The target is an HxlR family transcriptional regulator from Actinomycetes.

Target sequence: MRDPVRRAMEICPIEVGVAVAGGDWKMTTVSKLAPGPLRFGELQREVGPVSAKTLTRQLRALETDGVVIRTVYAEVPPRVTYELTEAGMALADIADQLGSWGKKYVGDPADSELRSG

Starting minibinder sequence: DDDDDEDDEEDEEEEAEEDAEEGKKRESPIIRWLLRFKKVIKKLIKRAKKMKNSDASKQAIKDLRKILKKAEEIIKKAKRRLRKRRRKDD

Co-folded model of the target and the binder:
Amino acid sequence: MRDPVRRAMEICPIEVGVAVAGGDWKMTTVSKLAPGPLRFGELQREVGPVSAKTLTRQLRALETDGVVIRTVYAEVPPRVTYELTEAGMALADIADQLGSWGKKYVGDPADSELRSG
Amino acid sequence: DDDDDEDDEEDEEEEAEEDAEEGKKRESPIIRWLLRFKKVIKKLIKRAKKMKNSDASKQAIKDLRKILKKAEEIIKKAKRRLRKRRRKDD
């Protein structure tokens, strides 16, 4: 338990680098938005076992920091999507490189060949 | 891409001085985020250096330094843009 880096490495490679910085999961959210916009439910499924309250809090912080933009489409009911700003894409690039680093050196022992890549 | 991208240590010193000169991290939240990544990467490099000196640990450090350099370049560009805007407004 005294090795948060090792424990994070077993959970998610991209969170390896962020776990050392504070142990929060914000960068997982950023990484999942890098391919393109997602609705809240889609994002929640991509991030994993995160509560809706926690994800909402993370998205608000990311929006306030200019990393994420929330778009409300005037539909009935309204459709809301989240996507990275240009600055958020720069952060995602760094996070992606850290995640790739974690996969390469921490080990995706058996399943790295499934879809990585 | 053939070279290690390990160049000036002075970039790190220069960045630290610009950080102190800025003083107000609130005006650029993106720089604040990138500085956090930089600190994380530096900690990972320290950890990798404490491991046995092996080809894998050397390569892991090399790859981390490339990521660190990219982050530093983005920070430097963002700070330079902010400084130019302030001087023009004077």

All structures and binding changes here are computational predictions, not measurements.

## Round 1: K70Q

The binder's K70, on helix 2, becomes glutamine, and the predicted effect is neutral. The lysine packs against target I94, whereas the glutamine hydrogen-bonds to target Q97. Trading a greasy contact for a polar one appears to be an even exchange here, and the starting design remains the current lead.

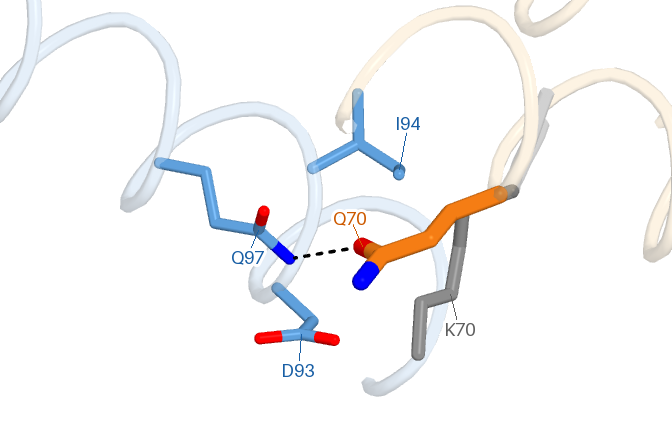
K70Q beside target D93, I94 and Q97, with the old side chain in gray, the new one in orange and target residues in blue. The close-ups each come from a single predicted structure, whose polar contacts are dashed; the description keeps to bonds found in a majority of the models.

## Round 2: A56I, D63Q, L64F

Helix 2 takes A56I, D63Q and L64F together. The predicted effect is strongly negative, so the swaps are dropped.

The variant cannot be placed reliably on the target, leaving only the old contacts to reason from. Binder A56 just grazes target Y105, but D63 forms a salt bridge with target K104 and hydrogen-bonds to Y105, while L64 rests on target W101. Glutamine lacks the charge for that bridge, and phenylalanine may be too bulky beside the tryptophan. No single swap can be blamed.

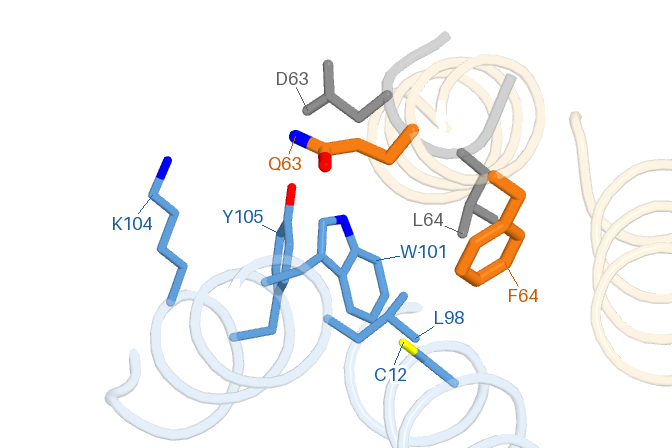
D63Q and L64F with target C12, L98, W101, K104 and Y105.

## Round 3: Q59E

Swapping Q59E on helix 2 has a neutral predicted effect. A backbone hydrogen bond to target Y105 gives way to packing on that residue and a salt bridge with target K104. Binder F37 also picks up target L98. The new charge pair may add little because binder D63 already engages the same lysine. The current lead stands.

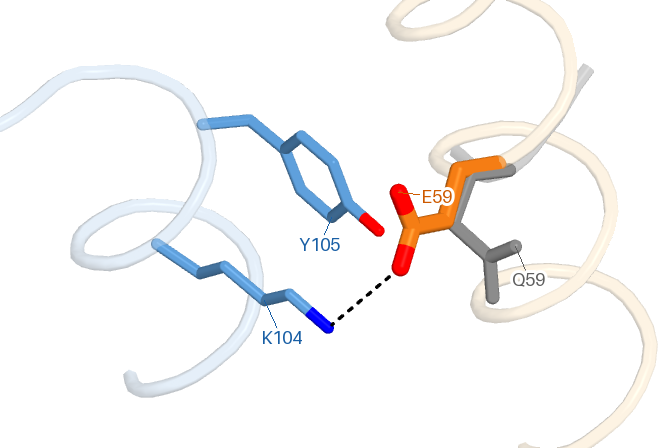
Q59E next to target K104 and Y105.

## Round 4: A56K

With A56K, also on helix 2, the predicted effect is again neutral. The longer side chain lies against target Y105, which alanine hardly reaches, and binder I30 gains a contact with target V67. Extra packing at this end of the helix seems to be worth little, and the swap is not kept.

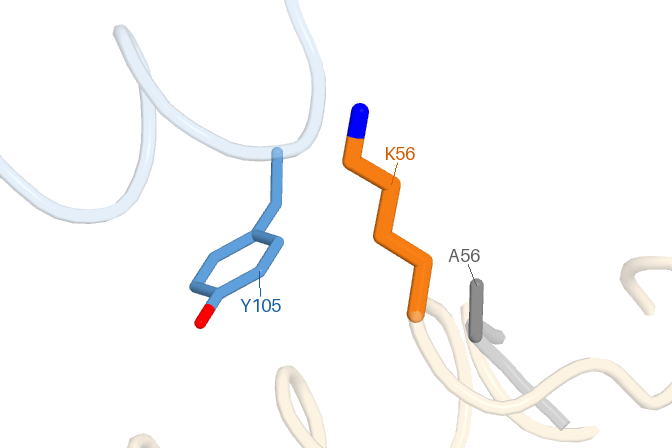
A56K near target Y105, with the old binder superimposed on the new pose.

## Round 5: W33Y, V40I, K70H

This round combines W33Y and V40I on helix 1 with K70H on helix 2. The predicted effect is positive, and the variant becomes the current lead.

Binder Y33 keeps the tryptophan's hydrogen bond to target D65 and its packing on M27, D65, V67 and L91, though the smaller ring lets go of K26 and L62. Binder I40, one carbon larger than valine, reaches target A19 from a position that had no stable contact. Binder H70 stays against target I94 and adds a hydrogen bond to D93, and binder F37 extends to target L98. Any of these could contribute, so the credit belongs to the set.

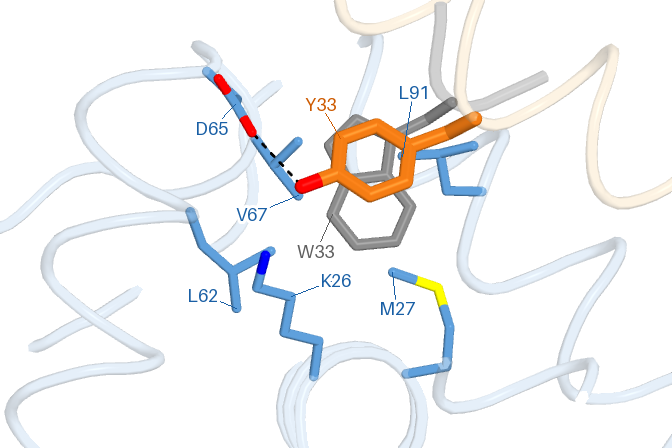
W33Y among target K26, M27, L62, D65, V67 and L91.

## Round 6: Q59E

On the new background, Q59E gives a neutral predicted effect. Glutamine and glutamate are close in shape, and here both simply lie against target Y105. The salt bridge of round 3 does not reappear, and the current lead keeps Q59.

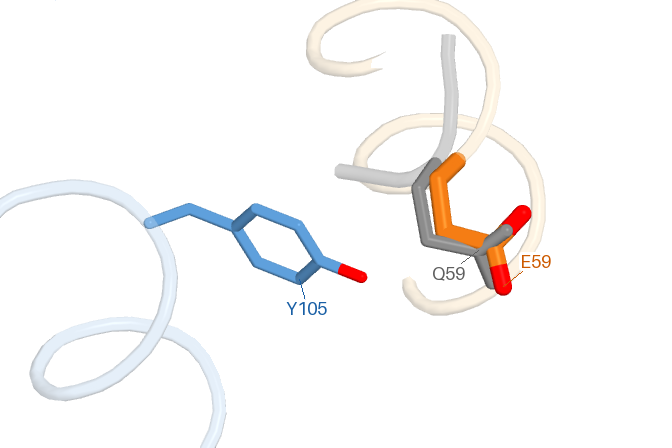
Q59E alongside target Y105.

## Round 7: Y33M, L44P, A48V

For Y33M, L44P and A48V, all on helix 1, the predicted effect is strongly negative. None is carried forward.

Binder M33 touches target K26 and L91 but gives up M27, V67 and D65, including the hydrogen bond. Binder L44 had packed on target I11, V16 and W101; proline only brushes V16 and, having no backbone NH, probably disrupts the helix too. Binder V48 loses alanine's faint contact with target I11, and binder F37 comes away from target A95. The swaps at 33 and 44 are the likeliest causes.

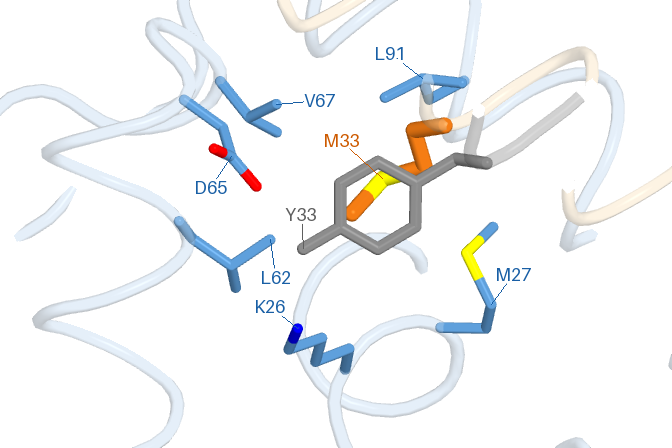
Y33M with target K26, M27, L62, D65, V67 and L91.

## Round 8: I74Y

A single swap on helix 2, I74Y, produces a positive predicted effect and gives a new current lead.

The tyrosine preserves isoleucine's packing on target A90 and I94, then reaches further to pack on target D93 and hydrogen-bond to it. Binder H70 adjusts, leaving D93 and I94 for a hydrogen bond with target Q97. Tyrosine probably suits this spot because a nonpolar patch borders an acidic residue: the ring can cover the patch while the hydroxyl meets the carboxylate. This gain can be assigned to the swap itself.

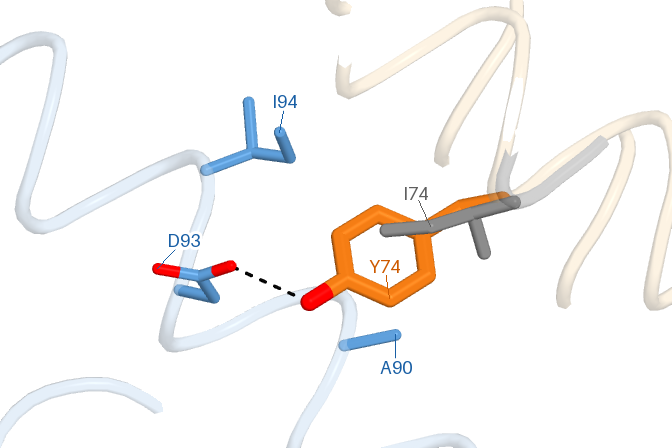
I74Y against target A90, D93 and I94.

## Round 9: A71E

The predicted effect of A71E, on helix 2, is negative. Binder A71 fits against target I94, while glutamate scarcely touches it. A long, charged side chain is probably a poor match for a close nonpolar contact, since it would have to shed water or turn away. The current lead retains alanine.

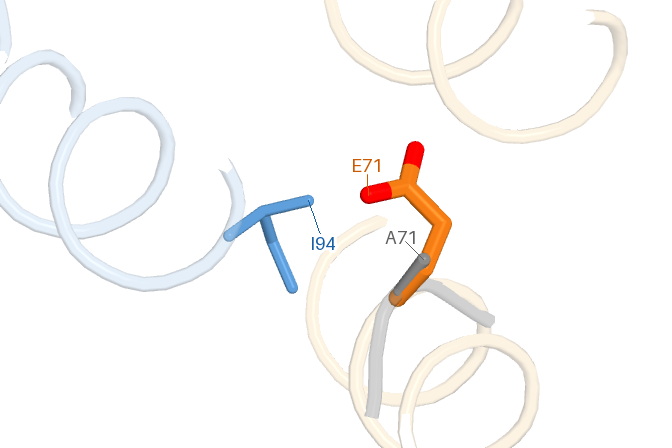
A71E beside target I94.

## Round 10: P29E, L34M, A56R

P29E and L34M on helix 1 arrive with A56R on helix 2, for a strongly negative predicted effect. The current lead is unchanged.

Binder P29 packs on target D65, and glutamate puts a like charge next to that aspartate, making repulsion a plausible cause. The other swaps add contacts: binder M34 spreads from target L91 to A90 and I94, and binder R56 packs on target Y105 and hydrogen-bonds to the backbone of K104. Yet helix 2 loosens elsewhere. Binder A71 loses target I94, binder Y74 stops packing on target D93, and the salt bridge from binder R81 to target E86 breaks. Local gains can thus accompany a poorer predicted interface overall.

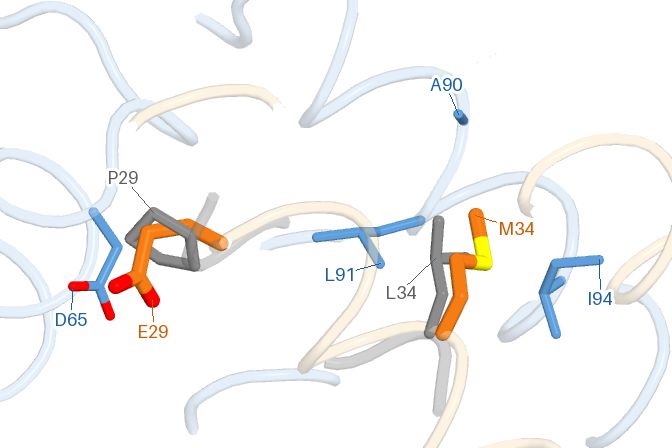
L34M and P29E with target D65, A90, L91 and I94.

## Round 11: E12L, A60G, H70K

Combining E12L in a binder loop with A60G and H70K on helix 2 leaves the predicted effect neutral.

Binder position 12 has no lasting target contact in either form. Binder G60 keeps the backbone hydrogen bond to target W101 but, without alanine's methyl group, no longer packs on W101 or Y105. Binder K70 replaces the hydrogen bond to target Q97 with a salt bridge to D93 and packing on I94, and binder K77 pairs with target E86. Gains and losses may cancel. The swaps are not adopted.

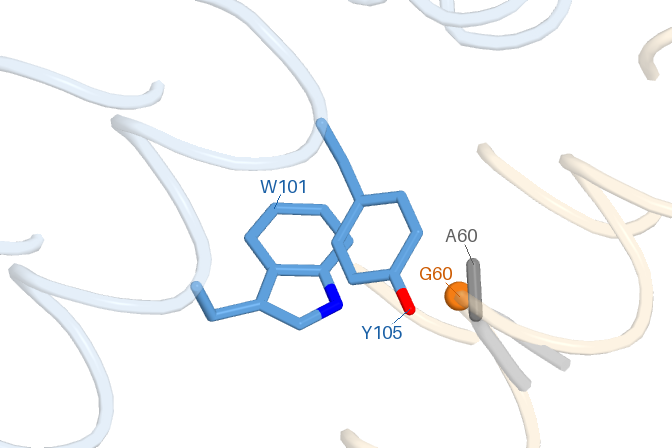
A60G next to target W101 and Y105.

## Round 12: Q59E

Q59E is applied to the current lead, and its predicted effect comes out neutral. The glutamate keeps the packing on target Y105 and adds a backbone hydrogen bond to it. Across different backgrounds, then, this position seems indifferent to amide versus acid. Q59 stays.

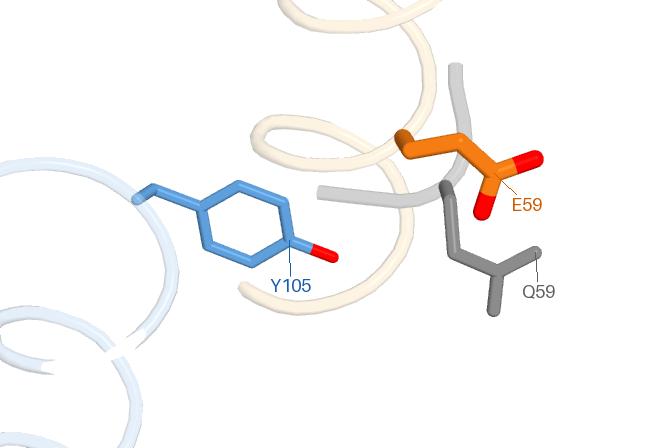
Q59E and the neighboring target Y105.

## Round 13: I30Y, R36Q, R47F

Helix 1 receives I30Y, R36Q and R47F. Their joint predicted effect is negative, and they are discarded.

Binder Y30 extends isoleucine's contact with target A87 to A90 and L91, while binder position 36 makes no steady contact before or after. Binder R47 forms a salt bridge with target E15, and phenylalanine offers nothing in its place. Binder A71 also slips off target I94. The missing bridge is a reasonable suspect, although the larger ring at 30 could also disturb the fit.

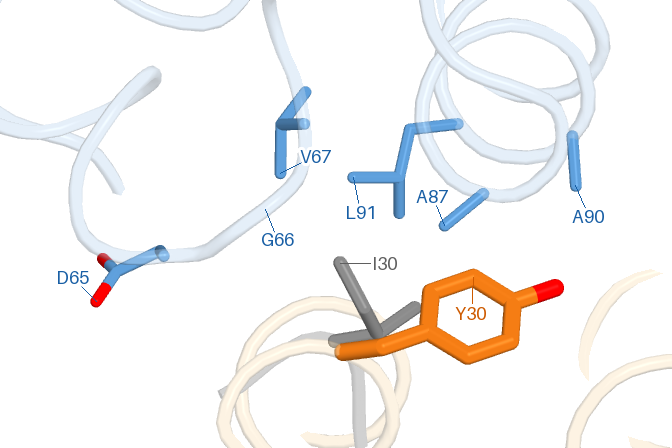
I30Y with target D65, G66, V67, A87, A90 and L91.

## Round 14: Y33E, F37W, Y74L

Y33E and F37W on helix 1, together with Y74L on helix 2, have a strongly negative predicted effect. The current lead holds.

Binder E33 makes a salt bridge with target K26 and still touches L91, but it abandons M27 and V67 and sets a negative charge near D65, where tyrosine had a hydrogen bond. Binder W37 keeps most of phenylalanine's packing but loses target L98. Binder L74 covers target A90 and I94 without reaching D93, removing the contact gained in round 8. Elsewhere, binder I30 gains target V67, and binder H70 gains target I94 as binder A71 loses it. Every swap gives something up, so their shares are unclear.

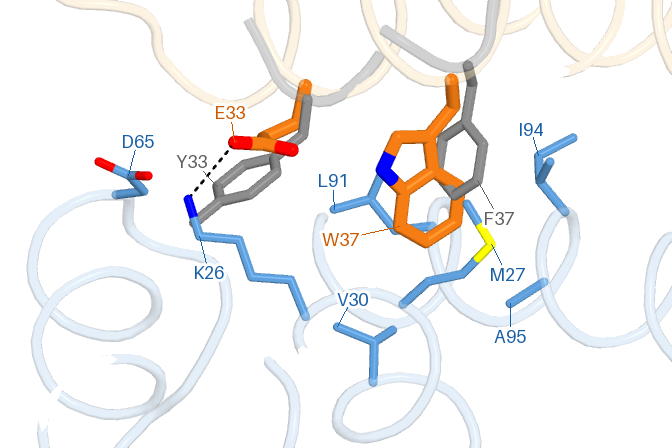
F37W and Y33E amid target K26, M27, V30, D65, L91, I94 and A95.

## Round 15: I40Q, R47L, A60G

The swaps are I40Q and R47L on helix 1 and A60G on helix 2. Here the predicted effect is negative, and the variant is set aside.

Binder Q40 contacts target V20 instead of A19, bringing a polar group to a nonpolar surface. Binder L47 cannot maintain the salt bridge with target E15, and binder G60 again loses its packing on target W101 and Y105. Since A60G was part of a neutral set in round 11, suspicion leans toward the helix 1 swaps, though that set may have masked a cost.

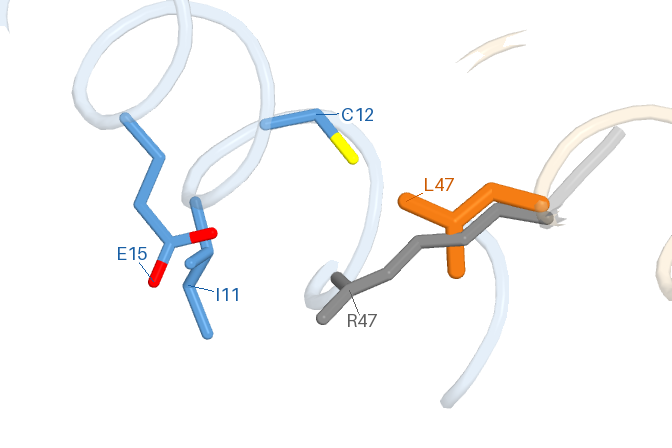
R47L near target I11, C12 and E15.

## Round 16: I41F, R47Q, L64Q

When I41F and R47Q on helix 1 join L64Q on helix 2, the predicted effect is strongly negative. They are not kept.

No dependable pose emerges, so the new contacts are unknown. In the current lead, binder I41 packs on target L98, binder R47 pairs with target E15, and binder L64 lies on target W101. The swaps respectively add bulk, remove a charge and make a hydrophobic contact polar. Both variants that replace L64 lose a reliable pose, which hints that leucine matters there, though neither tests it alone.

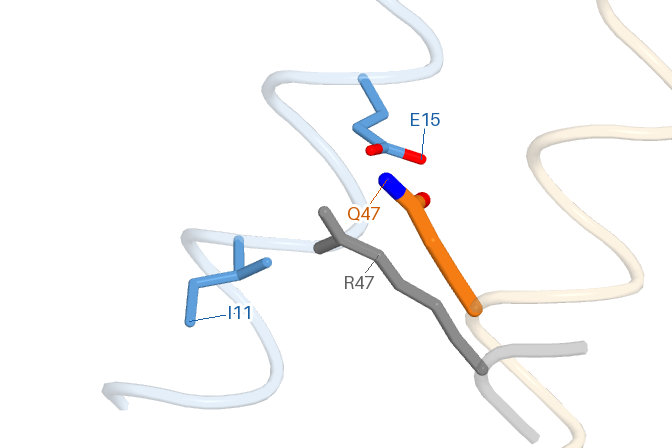
R47Q by target I11 and E15, with the variant superimposed on the earlier design's pose.

## Round 17: E12L

On its own, the loop swap E12L has a neutral predicted effect. Neither side chain makes steady contact with the target, which likely explains the indifference. Binder M51 picks up target A8 and M9 with no evident benefit, and the current lead stays as it is.

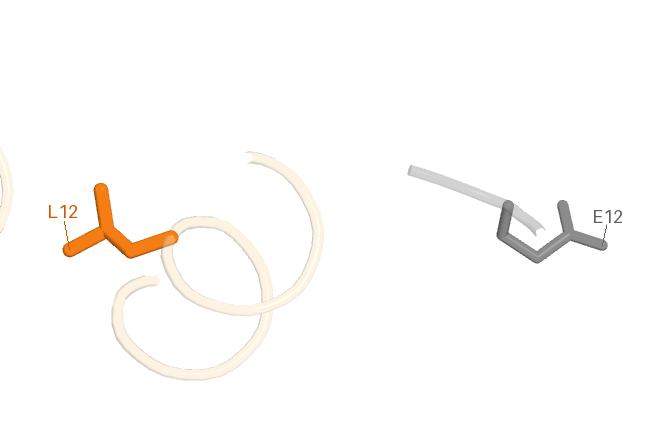
E12L, with the old binder superimposed on the new pose and no target residue close enough to be drawn.

## The final design

The best design overall is the round 8 variant, which carries W33Y, V40I, K70H and I74Y. Its predicted effect relative to the start is strongly positive, and its interface is modelled with confidence.

Final sequence: DDDDDEDDEEDEEEEAEEDAEEGKKRESPIIRYLLRFKKIIKKLIKRAKKMKNSDASKQAIKDLRKILKHAEEYIKKAKRRLRKRRRKDD

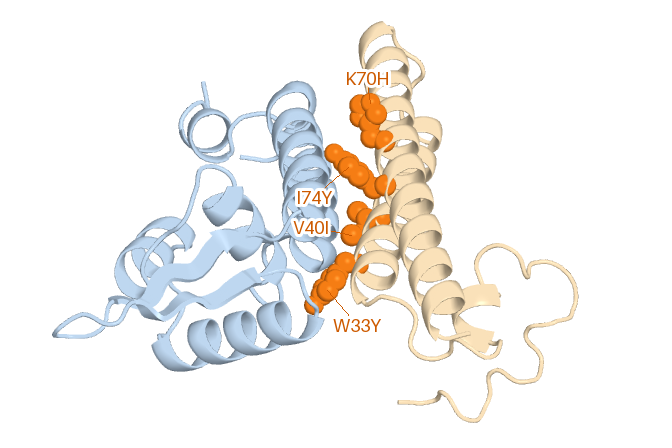
The whole final complex, with the target in pale blue, the binder in pale orange and side chains that differ from the start as orange spheres.

## What this target wants

The predictions favor two helices that cover the target's nonpolar surface and meet the charged residues around it. On binder helix 1, F37 spans target M27, L91, I94, A95 and L98, supported by the aliphatic I30, L34, I40, I41 and L44. Position 33 appears to want an aromatic residue that can hydrogen-bond to target D65, as tryptophan and tyrosine both do.

On binder helix 2, the best-supported choice is tyrosine at 74, covering target A90 and I94 while bonding to D93. Alanine is favored over glutamate at 71. Binder L64 and A60 rest on target W101, and binder I67 on target Q97 and L98.

The modelled salt bridges join binder R47 to target E15, binder D63 to target K104, and binder R81 to target E86. Every variant lacking R47 has a negative predicted effect, though all carry other swaps. Binder positions 12, 59 and 70 look tolerant of the residues tried, and 56 accepts lysine.

The predictions argue against a charge at 71 and, less directly, against acids at 29 or 33 near target D65, proline at 44, and replacing L64. An added contact is not enough in itself: the favored swaps extend the interface while preserving most of the packing already there.